Scientist: How does a binder grip an exposed strand, which needs backbone hydrogen bonds, while also covering the nonpolar and charged side chains around it? That is the problem at this site on a Terrabacteria group transposase.

The target sequence is: MLNDADASGFKKVYLAMGFTDLRRGIDGLATIVRFQFKLDPYDKNTLFLFCGRRCDRIKALLWEGDGFLLMYKRLDNGAFRWPRSADEAMAITDDQYRMLMQGLEIVARHPISELKETPRIM

The starting nanobody, numbered sequentially rather than by an antibody scheme, is: QVQLQESGGGLVQPGSSLRLSCAASGFTFSEDLMHWVRQAPGKGPEWVSIIGPKGGNTNYATSVKGRFSISRDNPSKTLYLQMNSLRPEDSAVYYCARRKASPVIVLGGEPDIDYRGQGTQVTVSS

Colleague: Every structure and outcome here comes from prediction, not from an assay. At the start, the binder's CDR3 pairs with the target backbone between K11 and M17, while CDR2 rests on a helical patch around target A86, D87 and M90.

Scientist: What does the binder mutation D112I do in CDR3?

Colleague: It is predicted to weaken binding greatly. Aspartate forms a salt bridge with target K12, which isoleucine cannot make. The mutant has no reliable placement, suggesting that this charge pair helps anchor the loop.

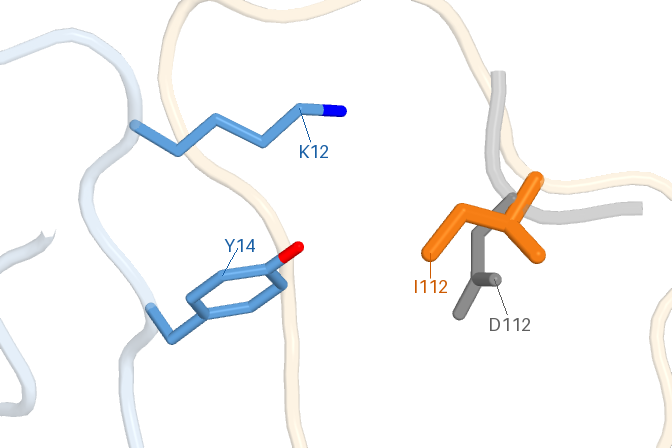
D112I is shown near target K12 and Y14, with the old side chain gray, the new one orange and target residues blue. Here and below, any dashes link polar atoms that lie close in one sampled model; the text counts only contacts that most of the models share.

Scientist: And I50L, in CDR2?

Colleague: That mutant is expected to be a weaker binder. Leucine keeps isoleucine's contact with target M90 and adds target P119, while binder W47 leaves target D4. Isoleucine's branching may simply fit better.

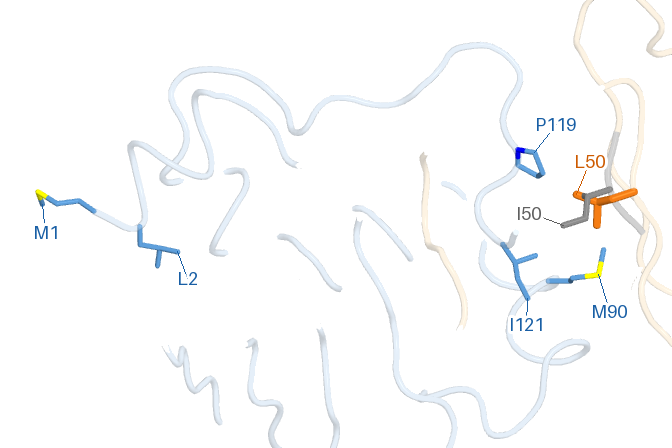
I50L is shown with target M1, L2, M90 and P119.

Scientist: What about G109Y, in CDR3?

Colleague: It is computed to be unfavorable. Glycine only grazes target A7, K11 and K12, whereas tyrosine meets target L115 in a shifted pose. Binder G108 loses its backbone hydrogen bond to target V13, and binder W47 its contact with target D4. The ring probably disturbs the strand pairing.

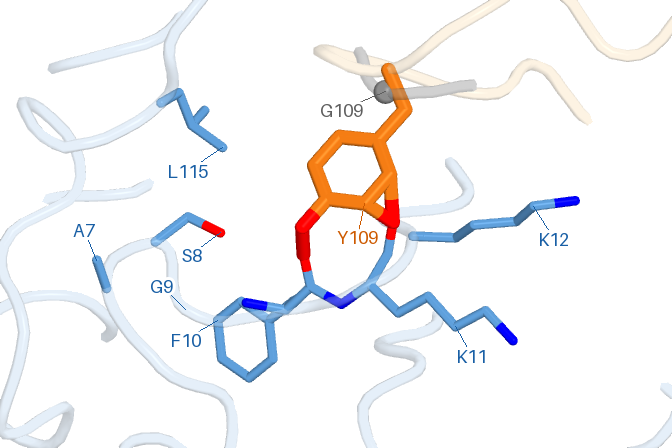
G109Y appears with target A7, K11, K12 and L115.

Scientist: How does G52A fare in CDR2?

Colleague: It is predicted to strengthen binding and enters the working design. Glycine hardly reaches target D87 and M90, but alanine rests against both, plausibly filling a small gap. Binder E110 also gains a backbone hydrogen bond to target K12. Binder W47 leaves target D4 again, so that loss alone is unlikely to explain the earlier setbacks.

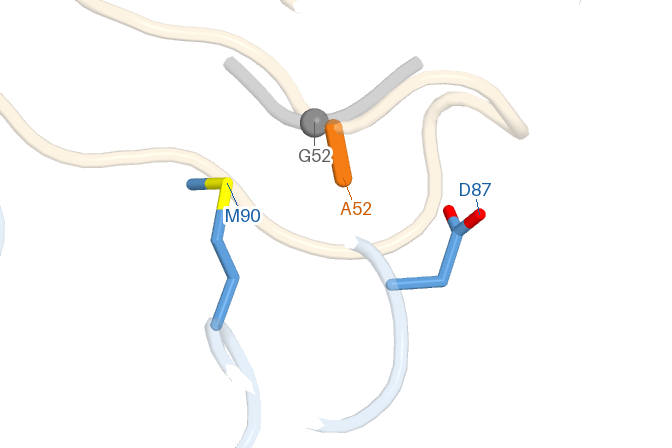
G52A sits beside target D87 and M90.

Scientist: What does V106P do in CDR3?

Colleague: The prediction is weaker binding. Valine touches target K12 and Y14, while proline keeps only Y14. Binder G108 also loses its backbone bond to target V13, so proline may constrain this version of the loop awkwardly.

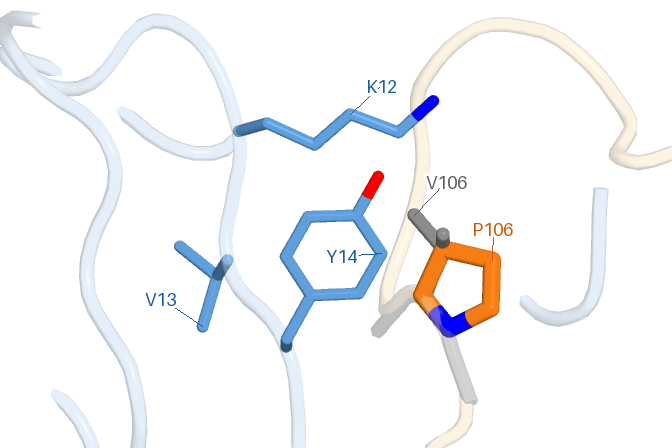
V106P is drawn with target K12, V13 and Y14.

Scientist: And I50T/P103L/E110G, across CDR2 and CDR3?

Colleague: Together they are computed to be strongly unfavorable. Beforehand, I50 touches target M90, P103 touches target F37 and pairs with target M17's backbone, and E110 hydrogen-bonds to target K12. The mutant's position is uncertain, and no single mutation can be blamed.

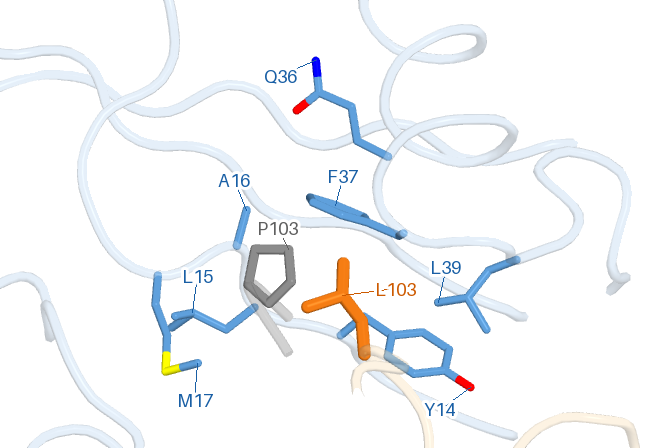
P103L is laid onto the earlier design's pose near target M17 and F37.

Scientist: What happens with G55K/I105Y/V106D, in the same loops?

Colleague: A far weaker binder is expected, with no dependable pose. G55 only brushes target D87, but I105 nestles among target L2, L15, M17, A86 and A89, and V106 lies against target K12 and Y14. Added bulk and charge may suit that largely nonpolar surface poorly, though the effects cannot be separated.

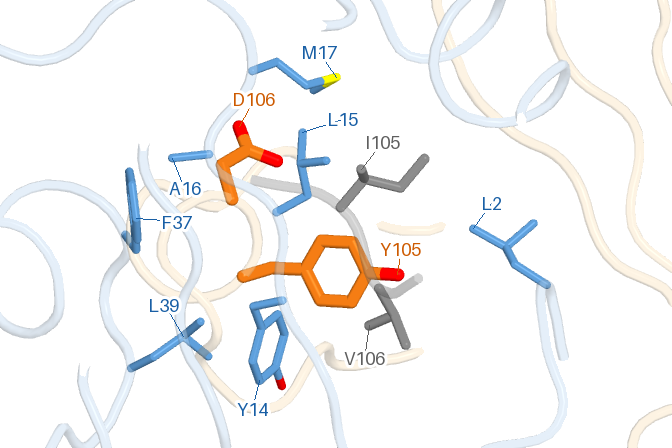
I105Y/V106D is overlaid on the earlier design's pose beside target L2, Y14, L15 and M17.

Scientist: What about G108Y, in CDR3?

Colleague: This mutant is expected to be a stronger binder and becomes the working design. Tyrosine keeps glycine's backbone bond to target V13 and adds contacts with target K11, V13 and Y97, although binder I105 leaves target L2. The ring seems to cover more surface without breaking the pairing.

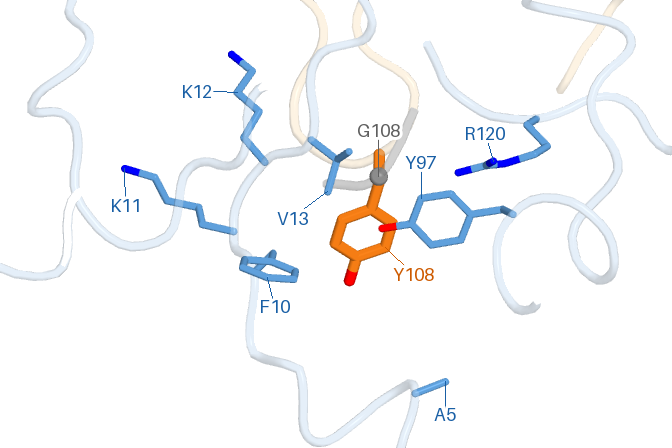
G108Y is shown among target K11, V13 and Y97.

Scientist: And D32Y, in CDR1?

Colleague: It is predicted to weaken binding sharply. Neither residue makes a lasting contact with the target, so the contacts do not explain this result.

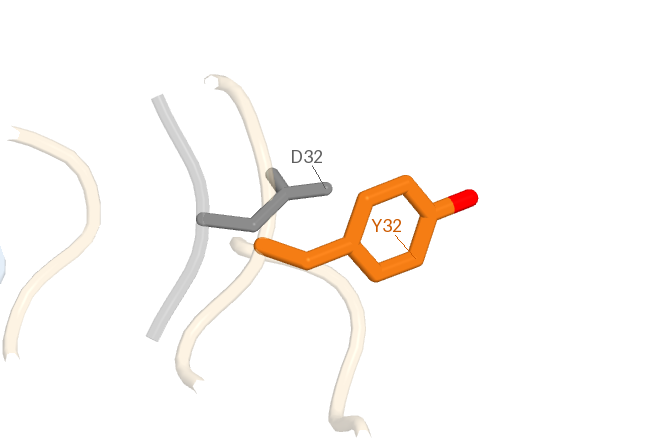
D32Y is shown with no target residue close enough to draw.

Scientist: How does I105P fare in CDR3?

Colleague: It is computed to be highly unfavorable. Isoleucine bonds to target L15's backbone and fills a nonpolar patch including target M17, A86 and A89. Proline lacks both the amide hydrogen and that reach, which may be why no convincing complex emerges.

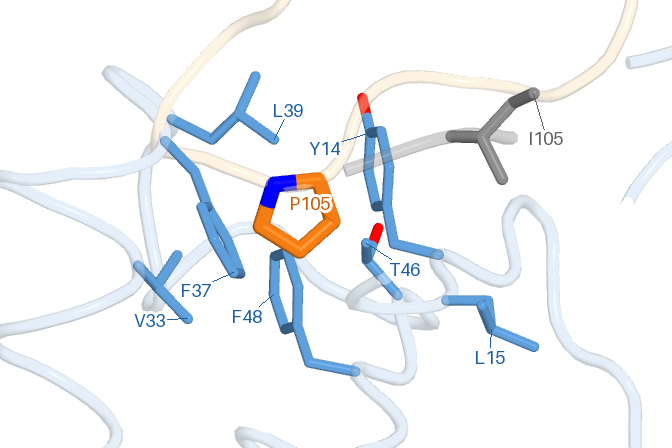
I105P is placed on the earlier design's pose near target Y14, L15 and F37.

Scientist: What does P53A do in CDR2?

Colleague: Much weaker binding is predicted. Proline sits against target A86 and D87, whereas alanine makes a backbone hydrogen bond to D87. Binder K54 loses its own bond to that residue, and binder Y108 gains target A5. Proline's ring may supply both packing and a well-shaped turn.

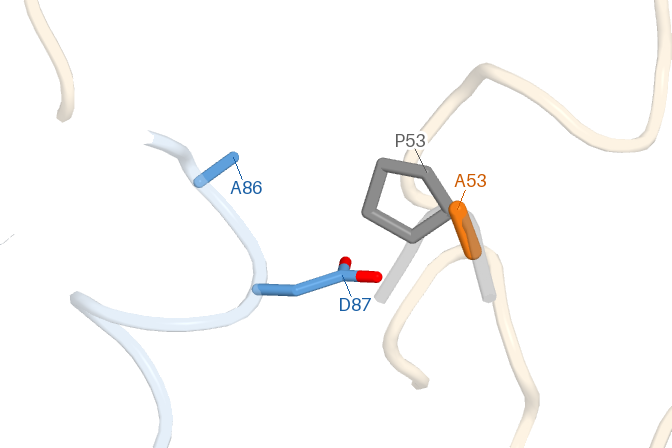
P53A appears beside target A86 and D87.

Scientist: And A52M/N59V/P111F, spanning CDR2 and CDR3?

Colleague: That combination is expected to bind far more weakly. A52 fits against target D87 and M90, N59 skims target M90 and I121, and P111 skims target K12 and M122. The mutant cannot be placed reliably. Crowding is plausible, but its source is unresolved.

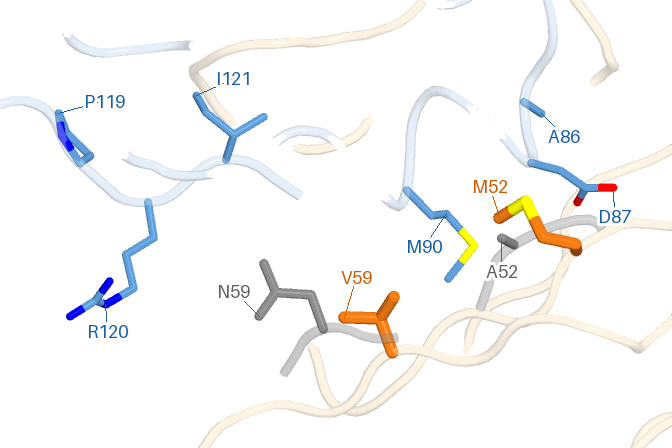
A52M/N59V is drawn with target D87, M90 and I121.

Scientist: What about N57K, in CDR2?

Colleague: Predicted binding is essentially unchanged, so the working design keeps asparagine. Both residues lie against target M90 and A91, and the added charge finds no evident partner.

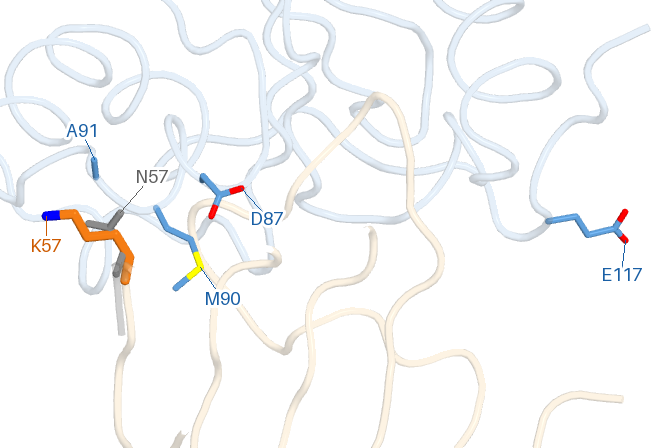
N57K is shown near target D87, M90 and A91.

Scientist: What happens with P53G/V106P/L107I, in CDR2 and CDR3?

Colleague: It is predicted to weaken binding greatly. Glycine loses proline's contacts with target A86 and D87, binder K54 leaves target D87, and binder N57 leaves target A91. P106 keeps target Y14 but drops K12 and M122. I107 preserves leucine's contacts with target V13, L15 and Y97, and binder Y108 gains target A5. The CDR2 losses echo P53A, although P53G is not isolated here.

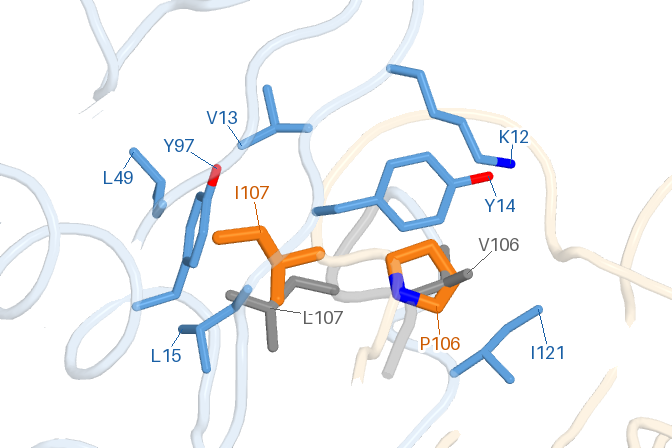
V106P/L107I appears with target K12, V13, Y14, L15 and Y97.

Scientist: And R99S/V106P/L107I, all in CDR3?

Colleague: This set is computed to be favorable and is carried forward. Neither arginine nor serine at 99 steadily touches the target. P106 retains target K12 and Y14 but not M122, and I107 keeps leucine's contacts, including the backbone bond to target V13. Binder N59 gains a hydrogen bond to target M1's backbone, while binder P53 and I105 lose packing against target D87 and L15, respectively. V106P alone is predicted to weaken an earlier design, so context seems to matter, and no one mutation earns the credit.

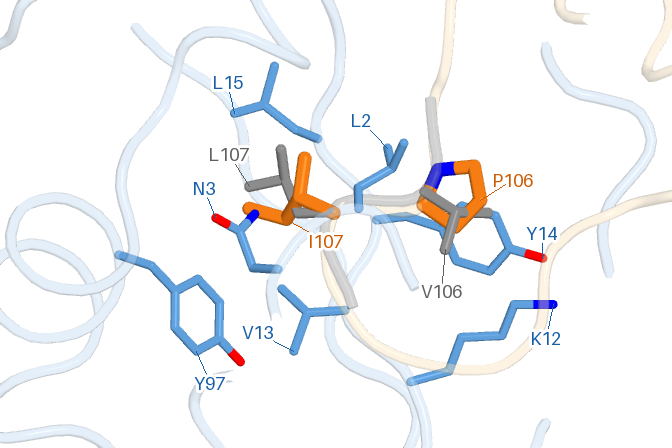
V106P/L107I is shown with target L2, K12, V13, Y14, L15 and Y97.

Scientist: Which design comes out best overall?

Colleague: The one carrying G52A/R99S/V106P/L107I/G108Y, which is expected to bind far more strongly than the start and has a confidently modelled interface.

Its sequence is: QVQLQESGGGLVQPGSSLRLSCAASGFTFSEDLMHWVRQAPGKGPEWVSIIAPKGGNTNYATSVKGRFSISRDNPSKTLYLQMNSLRPEDSAVYYCARSKASPVIPIYGEPDIDYRGQGTQVTVSS

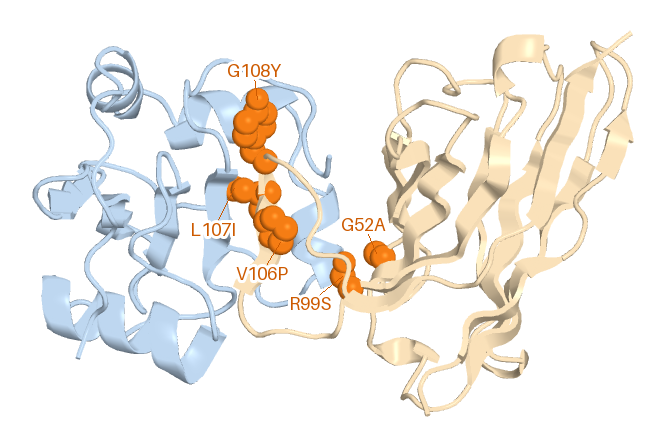
The whole final complex shows the target in pale blue, the binder in pale orange and the side chains changed from the start as orange spheres.

Scientist: So what does this target want from a binder?

Colleague: The predictions favor a CDR3 whose backbone pairs with target V13, L15 and M17, with nonpolar side chains at binder positions 103 to 107, notably isoleucine at 105. They favor tyrosine at 108, against target K11 and Y97, and aspartate at 112, facing target K12. Over the helical patch, they prefer isoleucine at binder 50, a small alanine at 52 and proline at 53, while 57 tolerates lysine. They argue against removing the salt bridge, replacing binder P53, or introducing proline at 105 or tyrosine at 32 or 109.